Substitutions in an antibody Fv modelled against histidine triad nucleotide-binding protein

The target is histidine triad nucleotide-binding protein.

Target sequence: MQNKHLFTIILIFQFLVGFAQSKEYQAKKERKIKQGSVFTKIIKKELPATILYEDKDVIAFLPIRLQSKVHVLIVPKKEIPTINDINEKDAMLLGKLFLVAKKIAKEKGVAETGYRLSMNINEDAGQSVFHLHMHLLGGEKLGPMVQINK

Starting Fv, numbered sequentially along each chain: VH: EVQLVQSGAEVKKPGASVKVSCKASGYTITNFWTHWVRQAPGQGLEWIGGIWVEYNKTKYRQKFQGRVTMTADTSTSTVYMELSSLRSEDTAVYYCARLSYVVTPYADSIFFDVWGQGTLVTVSS VL: DVQVTQSPSSLSASVGDRVTITCRSSQSIDGNGDFWGLSWYLHKPGKAPQLLIYEASTRASGVPDRFSGSGSGTDFTLTISSLQPEDFATYYCMQLGKKTTTFGQGTKVEIK

Modelled complex:
């Protein structure tokens, strides 16, 4: 009987630890969503950015700090915090992000040499702007997709 | 390196105009607001206004509206501030500053990150 | 119009002292809408202003950790935990927003 209760407690503890974001990250995320983002100010033309593409649904612009020789942010104008917050009505909008990426990759000369498309969702991926966006990275060798100390 | 280099000191008579230049290097001026701030002798910092060249947007503090004009020449990467109908109280050091922002996991912030060295404008009879 | 009021207007202090400067905005600094942020600047005669603190509490690159900021809404504080000889200067808080930018009147920190 005692070993059964101890085994159950250990399993419950392991399960709960596997799903928690830090309290600090969660609080910052909630604050940033309420405050809005610098991407919202760029979309509203309140802050400048180097804009490479824009239509009624999508904007693409350079980040302040480039992570590779070619680095473009491709952003739906609809305010969606993370991919976890989309619904089925967003499917065409999300598909359009990839069509814009194809166009920009050609214009930047990386279509044949190669590029990476990535989205960061929540703490383990390092998401810092809670307005959905896709990174286009290229123009040089980018290294492995993930770099963990092994 | 990102730099803002301003034109030299000026001496003007009341009623004249002055045009101060602010030359940018290390970045593209159309991608940033450039703001102007002054400090009169014995006074604090005072915001004058700003320009965003790409969209021909300006914003001016109310007390300067009608006397200040901000322009740019993108071919020389230079922003200008012209102040007209000068008075003795317009004697000040005039600064240009770039508006920038940073995004980190914990903060989105907007501030003046780069400043010009200042231009002394003296208005005297 | 946004009013930004610093206190005190001046103070005298010695090297090693803890210094506290307060800043009050007439409008809440919410990060969205019209009022985007509050930052702190150091200004010495003959030099350009220098960014110390942005987003009320984040130190700019190269700023020593003796400088700290706190506050939200309408009330903000800059603290220098142990004043150094190079810290004698005038300090300004600044509200920055969509339409306007407003400096406080400044706080002159003088050697005692």
């Amino acid at each position: 009987m005692q070993n059964k209760h101890l085994f159950t407690i250990i399993l419950i503890f392991q399960f709960l630890v596997g799903f928690a974001q830090s309290k600090e990250y969660q609080a910052k995320k909630e604050r940033k969503i309420k405050q809005g983002s610098v991407f919202t100010k760029i979309i509203k033309k309140e802050l400048p950015a180097t804009i490479l593409y824009e239509d009624k649904d999508v904007i693409a612009f350079l980040p302040i700090r480039l992570q590779s020789k070619v680095h473009v942010l491709i952003v739906p104008k609809k305010e969606i915090p993370t991919i976890n917050d989309i619904n089925e009505k967003d499917a065409m909008l999300l598909g359009k992000l990839f069509l814009v990426a194809k166009k920009i990759a050609k214009e930047k000369g990386v279509a044949e040499t190669g590029y990476r498309l990535s989205m960061n969702i929540n703490e383990d991926a390092g998401q810092s702007v809670f307005h959905l966006h896709m990174h286009l990275l290229g123009g040089e060798k980018l290294g492995p997709m993930v770099q963990i100390n092994k | 390196e990102v730099q803002l280099v301003q034109s030299g000191a000026e001496v003007k008579k009341p009623g004249a105009s002055v045009k101060v230049s602010c030359k940018a290097s290390g970045y593209t001026i159309t991608n940033f607001w450039t703001h102007w701030v002054r400090q009169a002798p014995g006074q604090g910092l005072e915001w004058i206004g700003g320009i965003w060249v790409e969209y021909n947007k300006t914003k001016y503090r109310q007390k300067f509206q009608g006397r200040v004009t901000m322009t740019a020449d993108t071919s020389t990467s230079t922003v200008y501030m012209e102040l007209s109908s000068l008075r003795s109280e317009d004697t000040a050091v005039y600064y240009c500053a770039r508006l920038s922002y940073v995004v980190t996991p914990y903060a989105d912030s907007i501030f003046f990150d780069v400043w010009g060295q200042g231009t002394l404008v003296t208005v005297s009879s | 119009d946004v009013q930004v009021t610093q206190s005190p207007s001046s103070l005298s202090a010695s090297v090693g002292d803890r210094v506290t400067i307060t800043c009050r905005s007439s409008q809440s600094i919410d990060g969205n809408g019209d009022f985007w942020g509050l930052s702190w600047y150091l200004h010495k005669p003959g030099k350009a202003p220098q960014l110390l603190i942005y987003e009320a509490s984040t130190r700019a690159s190269g700023v020593p950790d003796r400088f700290s900021g706190s506050g939200s809404g309408t009330d903000f504080t800059l603290t220098i935990s142990s004043l150094q000889p190079e810290d004698f200067a005038t300090y300004y808080c600044m509200q920055l927003g969509k339409k306007t930018t407003t400096f406080g009147q400044g706080t002159k920190v003088e050697i005692k």

All structures and outcomes are computed predictions, without experimental support.

Trial 1 takes the starting design as the reference and puts phenylalanine in place of VH Tyr106 and glutamate in place of VH Asp108. According to the prediction, the variant binds about as well as the reference, which is retained. VH Tyr106 only grazes target Lys28 and Lys32, and phenylalanine is similarly peripheral, beside Ser128. The longer glutamate keeps the hydrogen bond to the target's Val38 backbone and meets Ser37, but lacks the aspartate's salt bridge to Lys32.

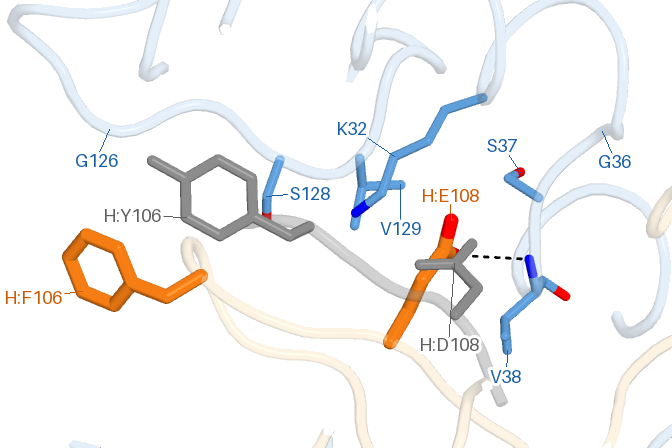
Glutamate at VH 108 and phenylalanine at VH 106 near target Lys32, Val38 and Ser128, with old side chains gray, new ones orange and target residues blue. Throughout, dashed lines are the polar contacts of just the one model drawn; only those that persist from model to model count as bonds in the text.

Trial 2 puts valine in place of VH Tyr101 and tyrosine in place of VL Trp36. In the model, these substitutions make the Fv adhere less well than the reference. VH Tyr101 lies against target Val38, Ile42 and Ile64, while VL Trp36 covers Lys41, Glu46 and Leu47. The variant cannot be placed reliably. Smaller side chains may cover these surfaces poorly, but their separate effects are unknown.

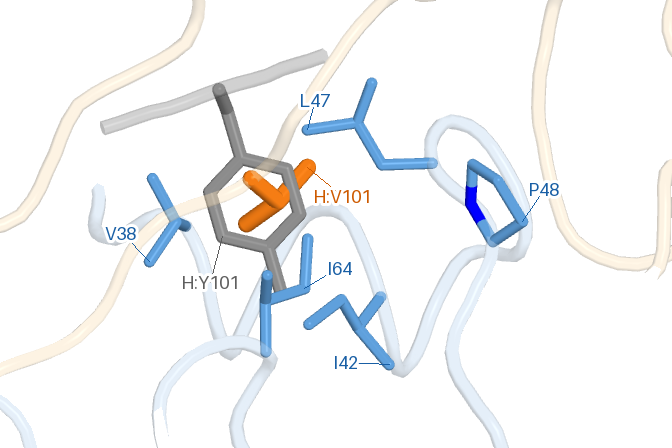
Valine in place of VH Tyr101, with target Val38, Ile42 and Ile64.

Trial 3 puts glycine in place of VH Tyr106. Predicted affinity is essentially flat, and the reference stays. The ring's marginal contacts give way to a backbone hydrogen bond with target Ser128, while VH Asp108 loses its salt bridge to target Lys32. The ring appears to contribute little in this design.

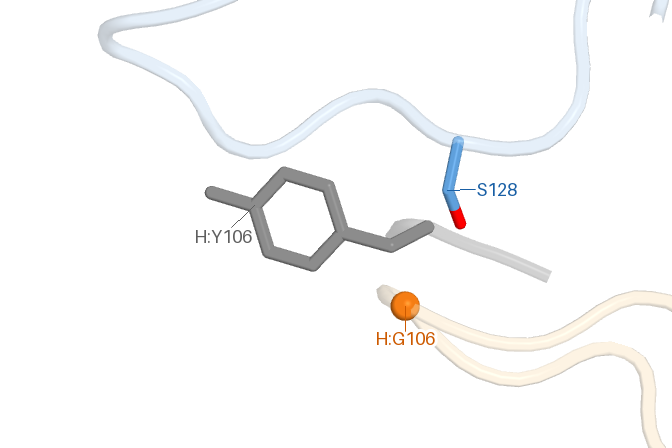
Glycine in place of VH Tyr106 beside target Ser128, with the old binder laid onto the new pose.

Trial 4 puts tryptophan in place of VH Asn31 and tyrosine in place of VH Leu99. The model indicates a greatly weakened interface. In the reference, VH Asn31 hydrogen-bonds to target Thr50, and VH Leu99 just reaches target Leu47. Both replacements add bulk, so crowding is plausible, but the variant has no dependable pose in which to check this.

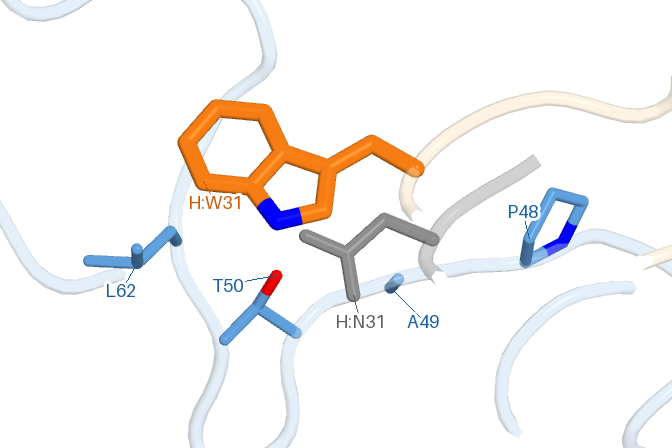
Tryptophan in place of VH Asn31, with target Pro48, Ala49, Thr50 and Leu62.

Trial 5 examines isoleucine in place of VH Trp52 and lysine in place of VH Asp108. The result is a large loss of predicted binding relative to the reference. The tryptophan spans the target loop from Lys45 to Pro48, and the aspartate pairs with target Lys32. The variant's binding geometry is uncertain. Removing the broad ring and bringing a positive charge toward a lysine could each be costly.

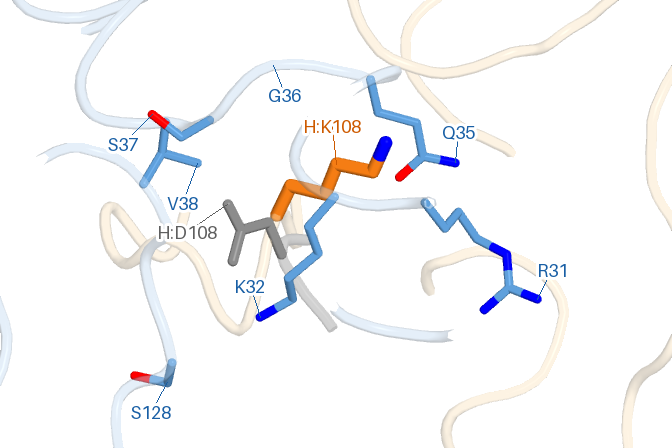
Lysine in place of VH Asp108 near target Lys32 and Val38, with the variant laid onto the earlier design's pose.

Trial 6 puts tyrosine in place of VH Trp52 and histidine in place of VH Tyr106. The variant is predicted to bind worse than the reference. Of the target loop covered by tryptophan, tyrosine retains only Pro48, while the histidine hydrogen-bonds to target Lys28. Target Leu47 gains contact with VH Tyr101 but loses VL Trp36, and VH Phe32 leaves target Ile64. Reduced loop coverage is a plausible cause, consistent with trial 5, although neither substitution is isolated.

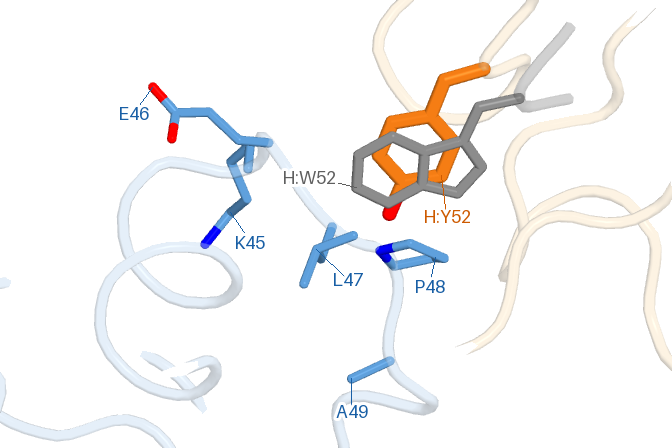
Tyrosine in place of VH Trp52, with target Lys45, Glu46, Leu47 and Pro48.

Trial 7 puts leucine in place of VH Val103 and glutamine in place of VL Asp30. The modelled Fv holds the target about as firmly as the reference, and neither substitution is kept. Leucine extends the valine's contact with target Val129 to Val38 and Phe39. Glutamine rests on target Arg31, whereas the aspartate brushes Gln35. Other contacts form, including backbone hydrogen bonds to target Lys28 and Lys32, but the Lys32 salt bridge and VL contacts with Gln35 and Lys41 disappear. Gains and losses may cancel.

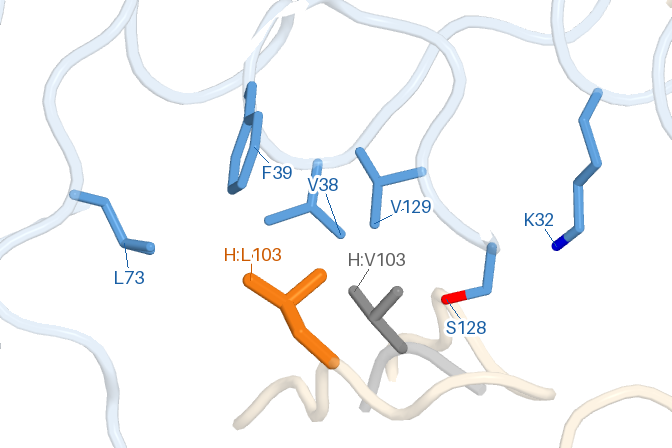
Leucine in place of VH Val103, with target Val38, Phe39 and Val129.

Trial 8 puts phenylalanine in place of VH Tyr106, this time alone. Computed affinity is roughly level, so the reference is unchanged. The ring settles more closely on target Lys28, and VH Asp108 adds close contact with target Lys32. The tyrosine hydroxyl seems dispensable in this setting.

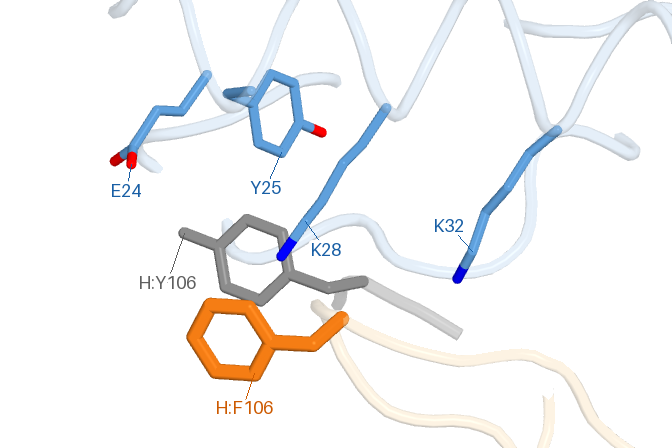
Phenylalanine in place of VH Tyr106, with target Tyr25, Lys28 and Lys32.

Trial 9 puts alanine in place of VH Tyr106 and arginine in place of VL Gly33. The model indicates a greatly strengthened interface, and the variant becomes the reference. Where glycine has no persistent contact, arginine hydrogen-bonds to the target backbone at Ile33 and Lys34, lies along Gln35 and Gly36, and forms a salt bridge with Glu79. Its long side chain ends in a charged hydrogen-bond donor suited to both carbonyls and carboxylates.

The gain comes despite the nearby positive charge of target Lys44, loss of the Lys32 salt bridge, and loss of contacts from VL Gly31 and VL Asn32. The alanine merely skims target Ser128. Since glycine and phenylalanine at VH 106 are neutral in trials 3 and 8, arginine is the likelier contributor, but it is not tested alone.

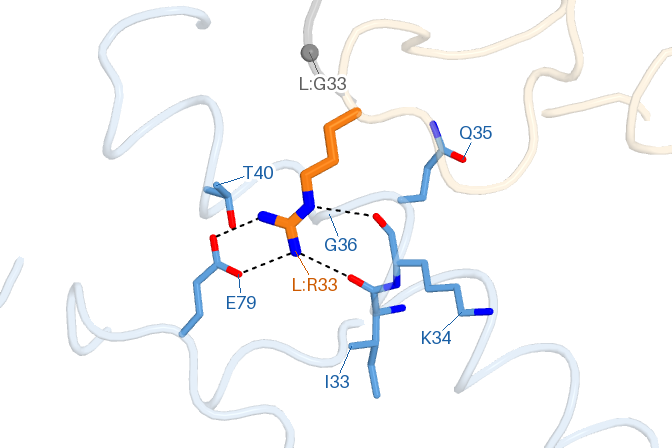
Arginine in place of VL Gly33, with target Ile33, Lys34, Gln35 and Glu79.

Trial 10 examines glutamate in place of VH Thr104. The result is a gain in predicted binding, and the variant is carried forward as the reference. Threonine hardly reaches target Ser128, whereas glutamate fits against Gln127 and Ser128 and hydrogen-bonds to the Ser128 backbone, His133 and His135. Its extra reach probably delivers a good acceptor to this cluster of donors. Elsewhere, VH Asp108 gains contact with target Lys32, and VH Pro105 loses a backbone hydrogen bond to target Ser128.

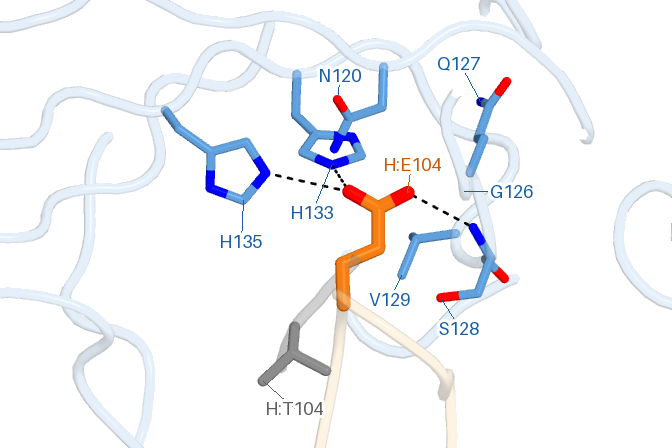
Glutamate in place of VH Thr104, with target Gln127, Ser128, His133 and His135.

Trial 11 puts tryptophan in place of VH Tyr55 and asparagine in place of VH Asp108. According to the prediction, the variant binds worse than the reference. Tryptophan loses even the tyrosine's faint contact with target Lys45. Asparagine hydrogen-bonds to the target backbone at Gly36 and Val38 but gives up Val129 and Lys32, including the salt bridge. VH Val103 also withdraws from target Val38 and Val129. The acid may help seat this VH loop, although earlier trials show that losing the salt bridge need not be harmful.

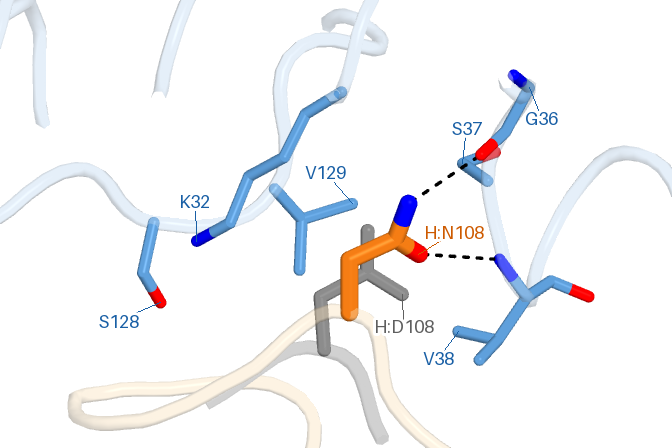
Asparagine in place of VH Asp108, with target Lys32, Gly36, Ser37 and Val38.

Trial 12 puts tyrosine in place of VH Thr30 and isoleucine in place of VH Val103. In the model, the pair loosens the Fv's hold relative to the reference. Threonine lightly touches target Pro48, and tyrosine finds no stable partner. Isoleucine keeps the valine's contacts with target Val38, Phe39 and Val129 and adds Leu73. It also gains a backbone hydrogen bond to target Ser128 as VH Ala107 loses one. These contacts do not readily explain the decline.

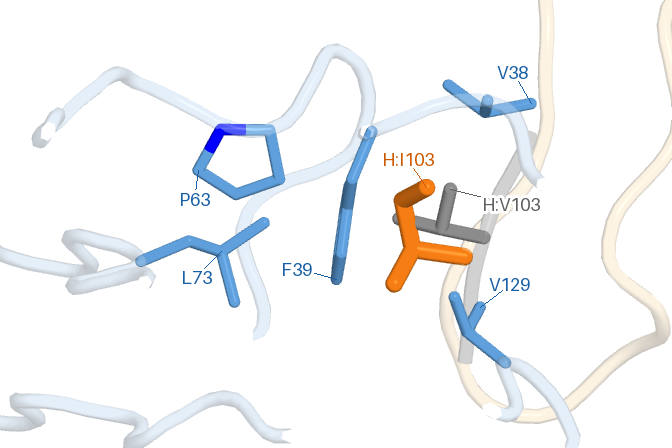
Isoleucine in place of VH Val103, with target Val38, Phe39, Leu73 and Val129.

Trial 13 puts arginine in place of VH Tyr55 and tyrosine in place of VH Ala106. Predicted affinity rises, and both substitutions enter the reference. Unlike the barely engaged alanine, the restored tyrosine lies against target Arg65 and Gln67 and hydrogen-bonds to Gln67, a different site from the one it borders in the starting design. VH Val102 also meets target Arg65, and VH Glu104 adds hydrogen bonds to target Asn120 and the Val129 backbone. VH Arg55 makes fuller contact with target Lys45 but brings like charges together, leaving its contribution unclear.

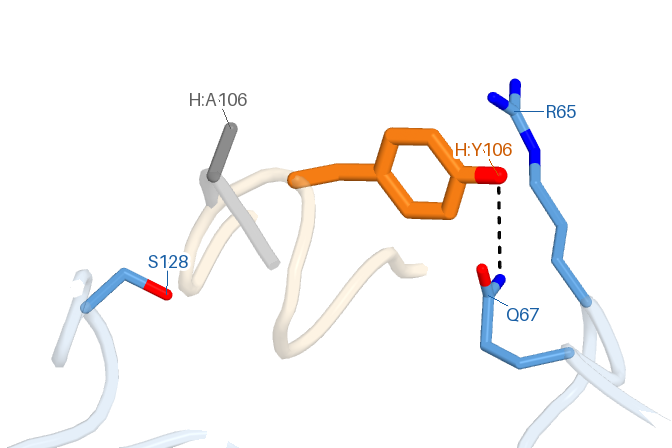
Tyrosine in place of VH Ala106, with target Arg65, Gln67 and Ser128.

Trial 14 puts serine in place of VH Tyr106. The model indicates a weaker interface, and the reference stands. Serine leaves target Arg65 and Gln67 and only grazes Ser128. VH Val102 and VH Pro105 also lose that patch, and VH Glu104 loses its hydrogen bond to target Asn120. This single substitution supports a role for the tyrosine in trial 13. Given the neutral result with glycine in trial 3, the ring seems to matter only once the surrounding interface presents it to target Arg65 and Gln67.

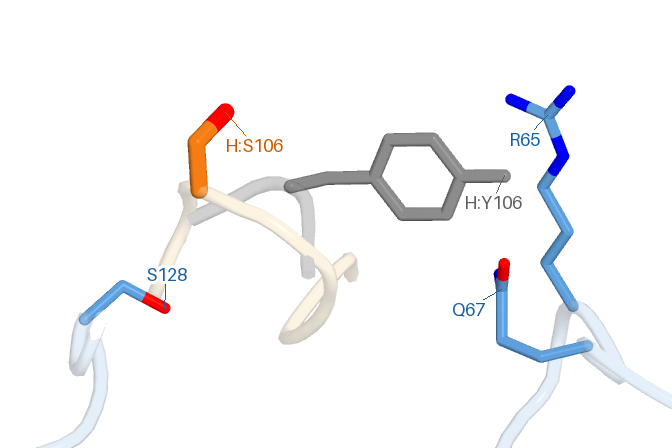
Serine in place of VH Tyr106, with target Arg65, Gln67 and Ser128.

Trial 15 examines glycine in place of VH Tyr106 and glutamate in place of VH Asp108. The result is a loss of predicted binding relative to the reference. Glutamate preserves the aspartate's contacts, including the salt bridge to target Lys32. Glycine forfeits target Arg65 and Gln67, and VH Glu104 loses target Asn120 and Gln127. The resemblance to trial 14 suggests that the missing ring is responsible, without excluding a cost from the longer acid.

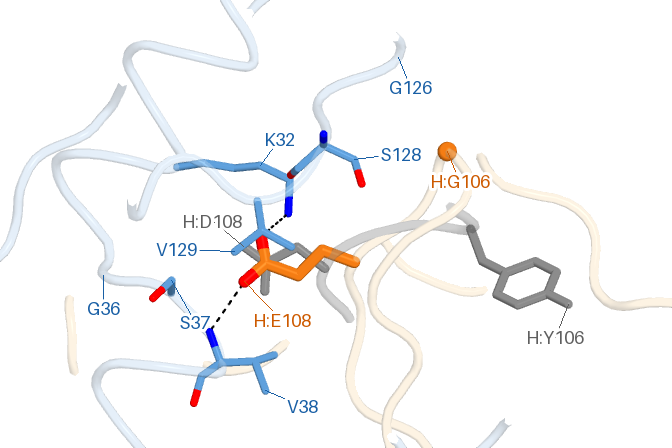
Glutamate at VH 108 and glycine at VH 106, with target Lys32, Val38, Gly126 and Ser128.

The best design overall is that of trial 13, which has a confidently modelled interface and is predicted to bind far better than the start. It carries arginine in place of VL Gly33, glutamate in place of VH Thr104 and arginine in place of VH Tyr55, with VH 106 back at its original tyrosine.

Final Fv: VH: EVQLVQSGAEVKKPGASVKVSCKASGYTITNFWTHWVRQAPGQGLEWIGGIWVERNKTKYRQKFQGRVTMTADTSTSTVYMELSSLRSEDTAVYYCARLSYVVEPYADSIFFDVWGQGTLVTVSS VL: DVQVTQSPSSLSASVGDRVTITCRSSQSIDGNRDFWGLSWYLHKPGKAPQLLIYEASTRASGVPDRFSGSGSGTDFTLTISSLQPEDFATYYCMQLGKKTTTFGQGTKVEIK

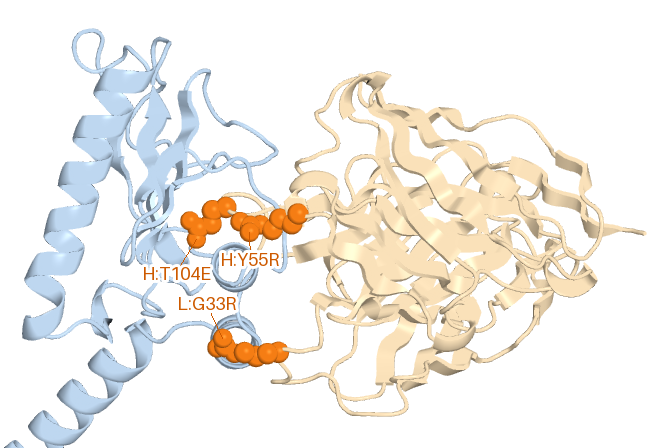
The final complex, with the target pale blue, the Fv pale orange and side chains that differ from the start as orange spheres.

For this target, the predictions favor long polar side chains around an aromatic and aliphatic centre. The polar positions are glutamate at VH 104, facing target His133 and His135, and probably arginine at VL 33, reaching target Glu79 and nearby backbone. They also favor tyrosine at VH 106 when it can reach target Arg65 and Gln67. Evidence from paired substitutions supports keeping an acid at VH 108 near target Lys32, tryptophans at VH 52 and VL 36 around target Glu46, and tyrosine at VH 101 over target Val38, Ile42 and Ile64. Valine appears sufficient at VH 103, where larger side chains add contacts without a predicted gain in the pairs tested. The predictions disfavor variants that shrink these engaged aromatic residues, neutralize or reverse the charge at VH 108, or add bulk at VH 31 and VH 99 together.